Interviewer: How does a small binder grip a surface that mixes charged side chains, which favor water, with exposed aromatic rings and nonpolar patches? That is the problem posed by this DinB-like domain-containing protein from Actinomycetes.

The target sequence is: MTSTSELLADAFGRINEGSRMVVDGLTPADLSHRIAPGANTIGWLVWHLMRVQDNHVAEAAGTDEVWSSAGWYKRFALPFDERATGYGHSRDDVDTVHVEAELLVGYAQAVTDVTLRYVDGLSDADLDRVVDDSWDPPVTLAVRLISVVGDDLKHLGQAEYVRGLL

The starting minibinder, 87 residues long, is: NRLLRLIDKLLFNAEQLLKKAEDEGKTEDPEIKEAIERYKEALEELAKVDEKDKEKQKEKMRQANEEAKIFAKAAFGVKLIYPLSVQ

Folding the sequences together gives this model.
Amino acid sequence: MTSTSELLADAFGRINEGSRMVVDGLTPADLSHRIAPGANTIGWLVWHLMRVQDNHVAEAAGTDEVWSSAGWYKRFALPFDERATGYGHSRDDVDTVHVEAELLVGYAQAVTDVTLRYVDGLSDADLDRVVDDSWDPPVTLAVRLISVVGDDLKHLGQAEYVRGLL
Amino acid sequence: NRLLRLIDKLLFNAEQLLKKAEDEGKTEDPEIKEAIERYKEALEELAKVDEKDKEKQKEKMRQANEEAKIFAKAAFGVKLIYPLSVQ
């Protein structure tokens, strides 16, 4: 019988693989290419989805984000506050993201490694715990983690669409 | 304190979302303008809550989250569901 933890781990593994594949062989110019006015770029999309995952997993686990603790913020050198995840970014913000594929792949792997270690340690009781009761209904850890998976896949899908049009 | 970290995250995200509406020229539409005013009011009420009053903090966070959903739908046409981007 496949556990919820195993399903979550499989999903996060697919997100990492997709993130690696979607940037593979692309130059910084490709990663910053905007296929239409207002369209997100591949570089921003992959950075954003991994920032969201890092941020939410770290909060749930009570740990520091790898973005800060493993020096990725400094290596990316983006013109944003260290807390930025891309949530609420405008077109102009998206246009400022210039990164190499290697940095995106490395960060995605680091976030995935931490995520898989965290998820592997979760019991059913852990997954049922309320982690945010400022919503109706209150958010359990399971619901929080599946919402991260969904958000990641939506943005990865956008990145894959853009790549198909390069 | 976990609740305080969640509040800080909420306030930071709200700042980013409101800035997006301004940067993208959304703030003059009457419906969006009203949603911004309500959202800002809810955020101000949350910021005023005594950090020792956890139940009131949770109540004001819920109210701010509801206004955020209304605002995001009006400004960007998306349903704001836990940690969805408005992109």

Designer: Its first helix, third helix and C-terminal loop face the target. All structures and binding changes here are computed, with no measurement to confirm them.

Interviewer: The first round makes the binder substitutions K9L, L17V, R62M and Y82L. What happens?

Designer: The variant ranks far lower, so the starting design remains the parent sequence. In the parent, Lys9 hydrogen-bonds to the target's Asn55 and His56, Leu17 rests on Tyr87, Arg62 on Ser134, and Tyr82 on Trp135, Val139 and Val143. The variant has no reliable placement, so the damage cannot be located.

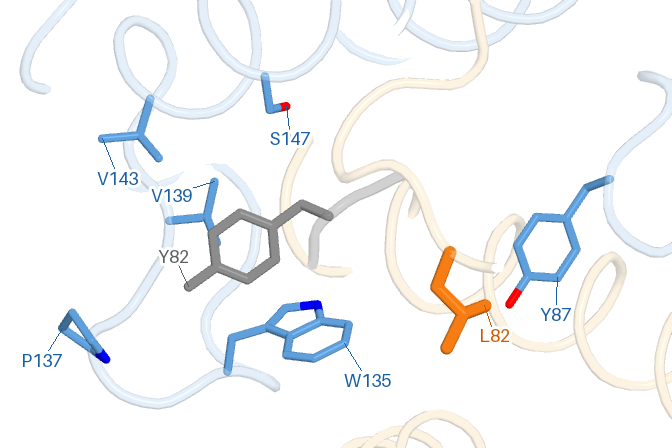
Y82L is overlaid on the parent's pose near Trp135, Val139 and Val143, with the old side chain gray, the new one orange and target residues blue. The close-ups each come from a single predicted structure, whose polar contacts are dashed; some don't hold up in repeat predictions, and the text doesn't count them.

Interviewer: What about N13V, R62S and Y82E?

Designer: Predicted affinity decreases sharply, and the parent stays. Again the complex is too uncertain to interpret. Binder Asn13 originally touches target Tyr87, and glutamate plausibly suits Tyr82's nonpolar surroundings poorly, but neither substitution is tested alone.

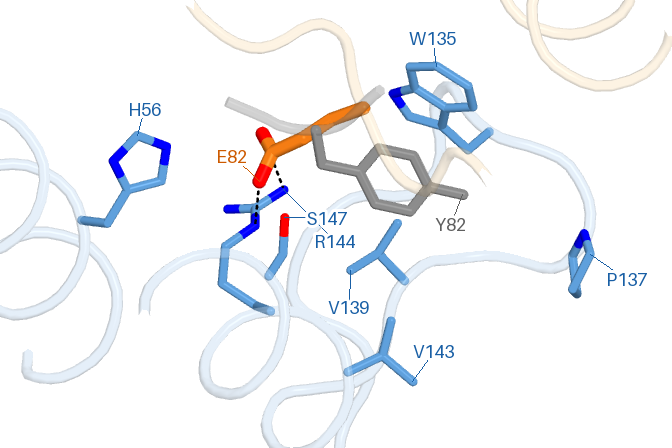
Y82E is shown with target Trp135, Val139 and Val143.

Interviewer: And N65I with Y82K?

Designer: The pair is computed to be strongly unfavorable and is dropped. No dependable pose emerges. Isoleucine cannot make binder Asn65's side-chain hydrogen bonds to target Ser134. Still, these rounds all remove Tyr82, suggesting that its broad ring matters.

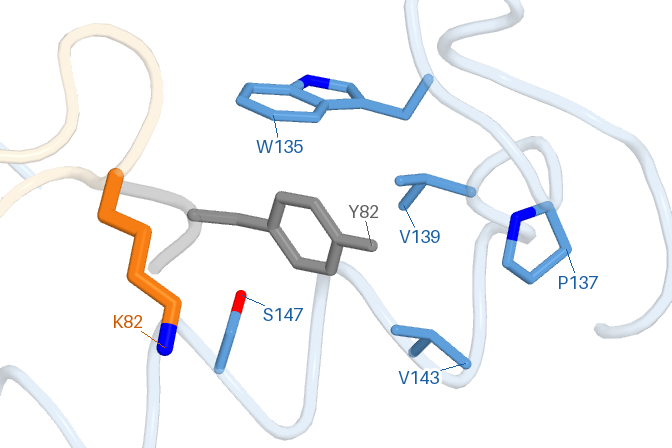
Y82K appears beside target Trp135, Val139 and Val143.

Interviewer: How do L6M, D23H and Q87I fare?

Designer: Predicted affinity is essentially unchanged, so the parent stands. Met6 keeps contact with target Asp132 but leaves Glu59. His23 trades a hydrogen bond to target Ser90 for one to Asp92, while Ile87 gives up Gln87's contacts with target Trp44 and the His89 backbone. Gains may offset losses, or these contacts may contribute little.

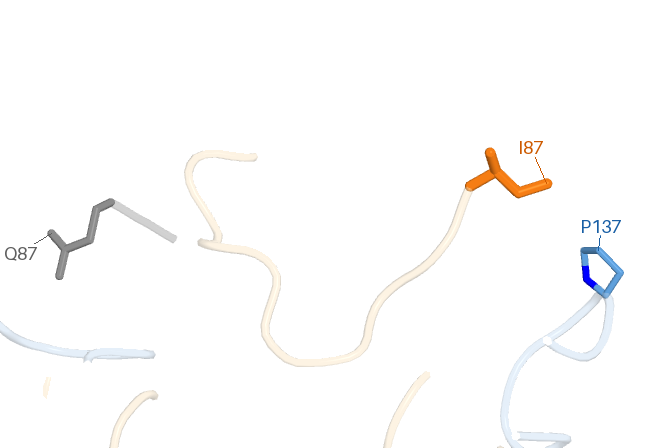
Q87I is shown near target Pro137, with the old binder overlaid on the new pose.

Interviewer: Next come K9R, K20E and P83T.

Designer: This combination ranks much lower and is set aside. Arg9 retains its hydrogen bonds and adds a salt bridge to target Glu59. However, Glu20 loses Lys20's bond to the target's His89 backbone, Thr83 lacks Pro83's packing on target His56, and the binder shifts. An added salt bridge does not guarantee a better interface.

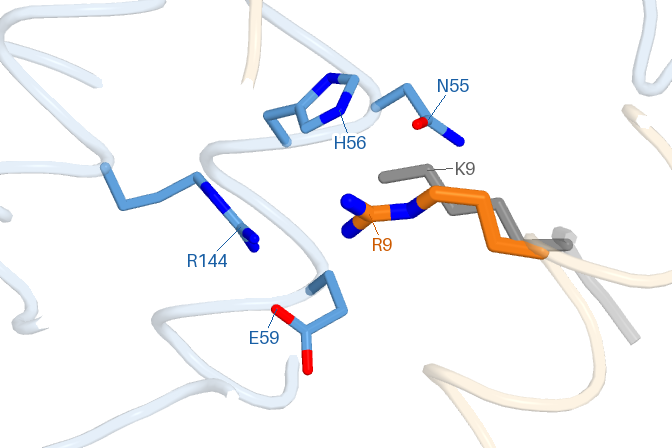
K9R is drawn with target Asn55, His56, Glu59 and Arg144.

Interviewer: What follows from L6R, K19R, D23K and I81P?

Designer: Predicted affinity increases, and this becomes the parent sequence. Where Leu6 merely lay against acidic residues, Arg6 forms salt bridges with target Glu59, Asp132 and Asp133. Pro81 meets target Trp135, whereas Ile81 had no stable partner. Lys23 removes a negative charge near target Asp93, though Arg19 loses Lys19's bridge to it. Charge matching and ring packing may both help.

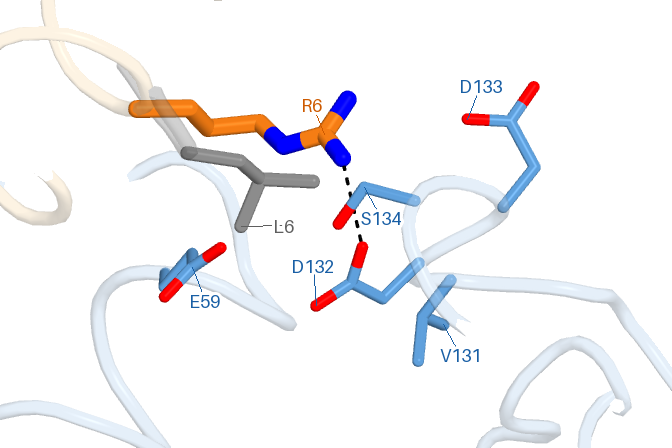
L6R is shown among target Glu59, Asp132 and Asp133.

Interviewer: What do K58L and P83E do?

Designer: Together they are computed to be favorable, and both carry forward. In the parent, Lys58 only grazes target Asp133, while Leu58 settles against Asp133 and Ser134. Glu83 turns proline's faint contact with target Lys154 into a salt bridge. Binder Tyr82 also gains a backbone hydrogen bond to target Ser147, although Arg6 loses its bridge to Glu59.

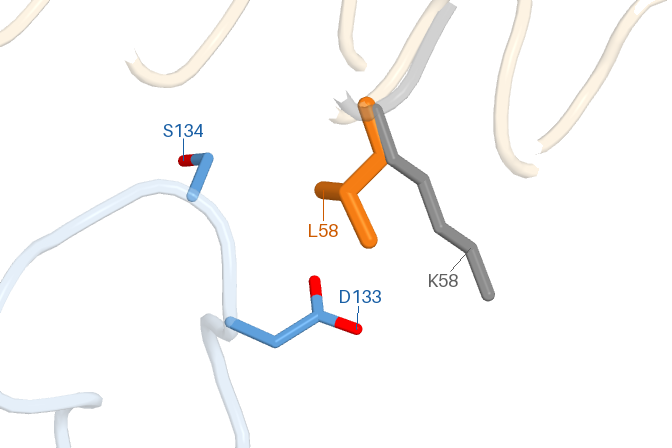
K58L appears with target Asp133 and Ser134.

Interviewer: And E28K, A68L and K79E?

Designer: The variant ranks higher and takes over as parent. Leu68 reaches target Trp135, which Ala68 did not steadily touch, and a larger nonpolar side chain suits that exposed ring. It is the likeliest contributor, since binder positions 28 and 79 have no lasting target contact before or after, but the charge reversals could act indirectly.

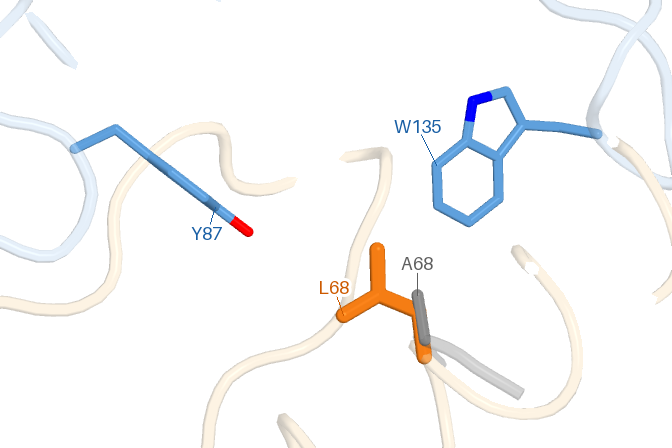
A68L is drawn with target Tyr87 and Trp135.

Interviewer: What is the result of P81F with E83P?

Designer: Predicted affinity decreases, so neither is kept. Phe81 only brushes target Trp135, where Pro81 fitted against both Trp135 and Val139. Pro83 touches Trp135 but forfeits the bridge to target Lys154. Binder Leu80 also leaves Trp135, and Lys69 loses its bond to the target's Asp136 backbone, suggesting a wider disturbance.

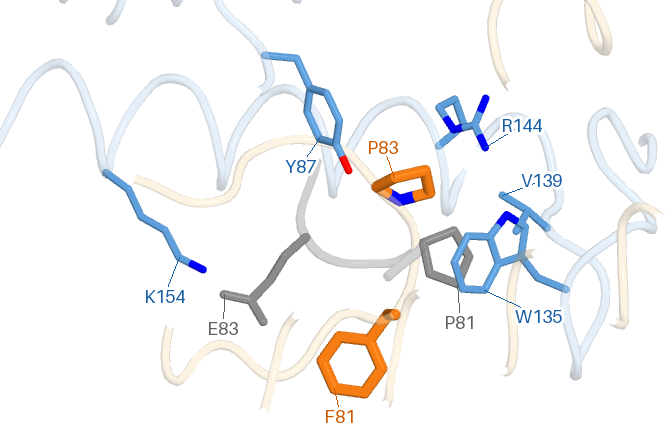
P81F and E83P are shown with target Trp135, Val139 and Lys154.

Interviewer: How about F12Y, K23R, P81M and V86Y?

Designer: They are computed to be highly unfavorable, leaving the parent in place. Tyr12 preserves Phe12's packing on target Asp81, Arg83 and Ala84. Arg23 gains a bridge to target Asp93, and Tyr86 reaches target Ser147. But Met81 finds no steady partner, the pose moves, and binder Leu80 and Tyr82 lose Trp135 and Val143, respectively. Proline's rigidity may have been organizing this loop.

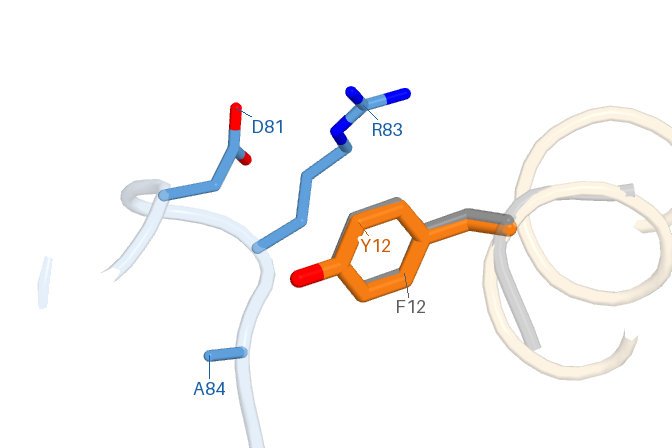
F12Y is drawn beside target Asp81, Arg83 and Ala84.

Interviewer: What if K9L accompanies E83P?

Designer: That ranks lower, and the parent is retained. Leu9 cannot make Lys9's hydrogen bond to target Asn55, and Pro83 cannot pair with target Lys154. Binder Gln87 also loses hydrogen bonds. Both rounds with E83P go the same way, which supports glutamate here without isolating its effect.

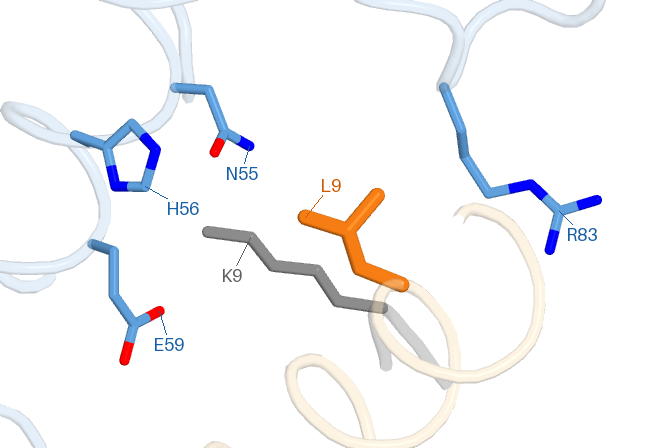
K9L appears with target Asn55, His56, Glu59 and Arg83.

Interviewer: Now take K23D, A47E and P81I.

Designer: Predicted affinity decreases steeply, so these are discarded. Asp23, like Lys23, hardly meets target Ser90, and binder position 47 stays off the interface. Ile81 loses proline's contacts, the pose shifts, and binder Glu83 ends up near the like-charged target Asp151. Every replacement of Pro81 also costs Leu80 its contact with Trp135, strengthening the inference that proline shapes the loop.

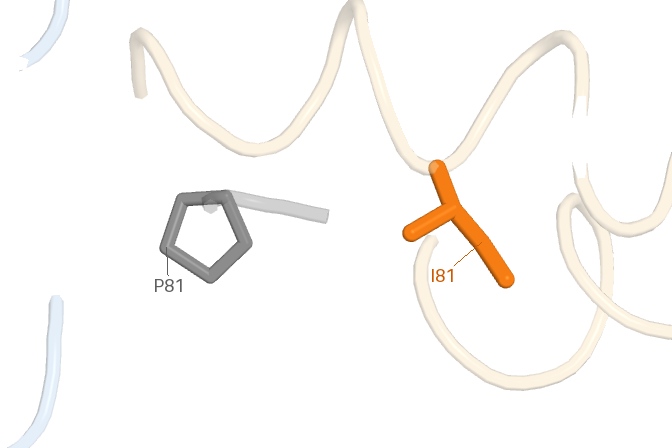
P81I is shown with the old binder overlaid on the new pose and no target residue close enough to draw.

Interviewer: What comes of K20H, M61I, E66Q and L84M?

Designer: The set ranks far lower and is not adopted. His20 loses the bond to the target's His89 backbone, Ile61 pulls back from target Ser134, and Met84 keeps most of Leu84's packing but misses target Val52. Gln66 removes a possible repulsion with target Asp136, yet binder Lys69 loses its hold on Trp135 and Asp136. The cost may be spread across several sites.

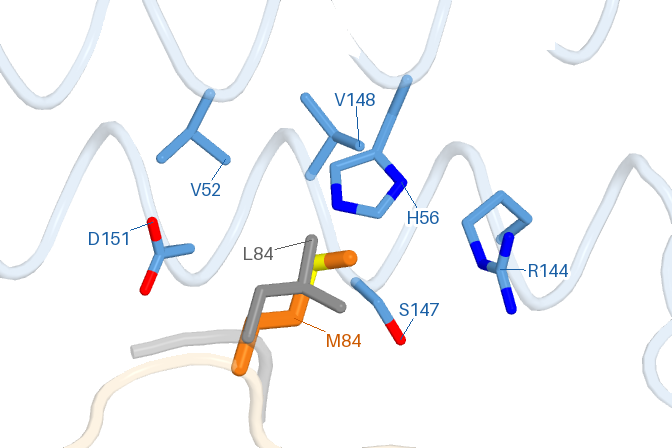
L84M is drawn among target Val52, His56, Ser147, Val148 and Asp151.

Interviewer: And D8T, R62I and E66D?

Designer: These are computed to be markedly unfavorable, and the parent holds. No trustworthy pose is found. In the parent, Asp8 pairs with target Arg83, and Arg62 bonds to the target's Asp133 backbone. Asp66 preserves the negative charge that sat near target Asp136. Arg62 also changes in the first two rounds, so Tyr82 cannot take all the blame there.

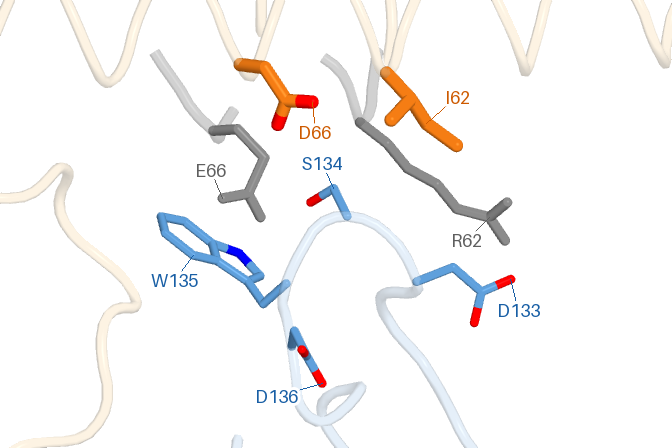
R62I and E66D appear with target Asp133, Ser134, Trp135 and Asp136.

Interviewer: What about Q16M, K23G and L84I?

Designer: The ranking is about level, so the parent continues. Met16 firms up a faint contact with target Gly88, and Gly23 gives up only a glancing one with Ser90. Ile84 loses target His56 but keeps Val52, Ser147, Val148 and Asp151, suggesting that this pocket accepts either branched side chain.

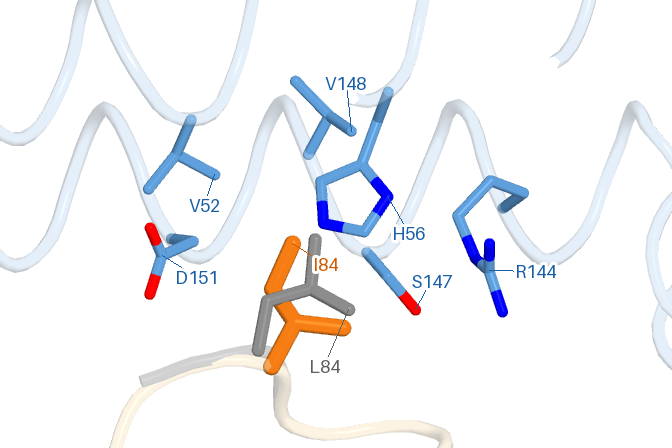
L84I is shown with target Val52, His56, Ser147, Val148 and Asp151.

Interviewer: How do L17Y and L68K turn out?

Designer: Predicted affinity decreases, and neither carries forward. Tyr17 keeps Leu17's contact with target Tyr87 and adds Gly88, though binder Asn13 loses Tyr87. Lys68 abandons target Trp135. That fits the earlier gain with Leu68, although tyrosine's bulk could also contribute.

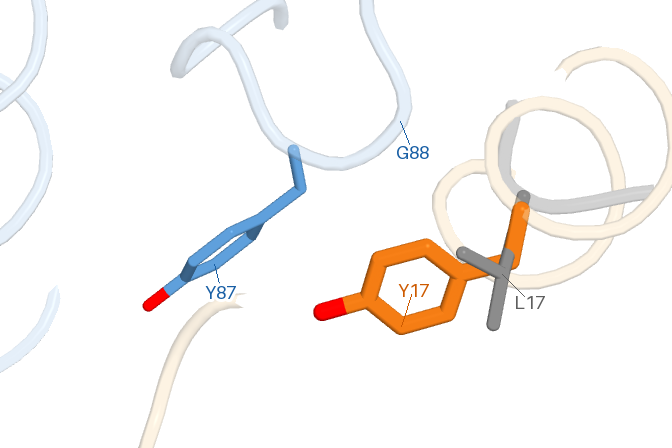
L17Y is drawn with target Tyr87 and Gly88.

Interviewer: Which design comes out best overall?

Designer: The parent from round eight, carrying L6R, K19R, D23K, E28K, K58L, A68L, K79E, I81P and P83E. It ranks far higher than the start, and its modelled interface is confident.

Its sequence is: NRLLRRIDKLLFNAEQLLRKAEKEGKTKDPEIKEAIERYKEALEELAKVDEKDKEKQLEKMRQANEELKIFAKAAFGVELPYELSVQ

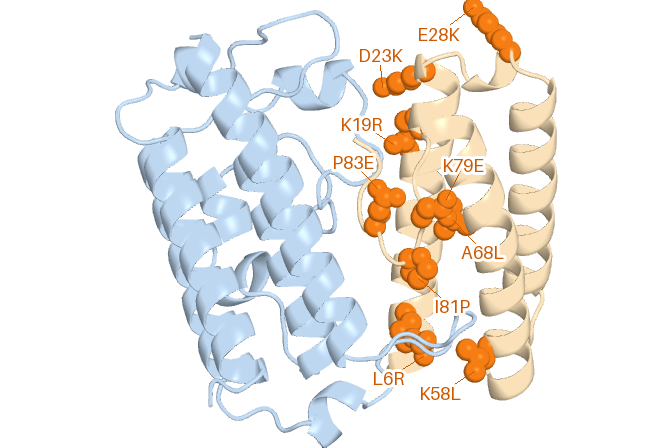
The final complex shows the target in pale blue, the binder in pale orange and side chains that differ from the start as orange spheres.

Interviewer: So what does this target want from a binder?

Designer: The predictions favor close packing around the target's Trp135, Val139 and Val143, supplied by binder Leu68, Leu80, a rigid Pro81 and an aromatic Tyr82. A branched nonpolar residue at binder position 84 suits the pocket by target Val52 and Val148. Binder Phe12 covers target Arg83 and Ala84, Leu17 covers Tyr87, and Leu58 and Met61 lie against Ser134.

Around that packing, they favor matched charges: binder Arg6 with target Asp132 and Asp133, Asp8 with Arg83, and Glu83 with Lys154. Binder Lys9, Lys20, Arg62, Asn65 and Lys69 supply hydrogen bonds worth preserving, while position 23 looks more permissive.

Because the substitutions come in groups, each assignment is an inference. With that caveat, the predictions argue against replacing Pro81, Tyr82 or Arg62, putting a charge at position 68, removing the acid at 83, or adding contacts at the expense of the pose.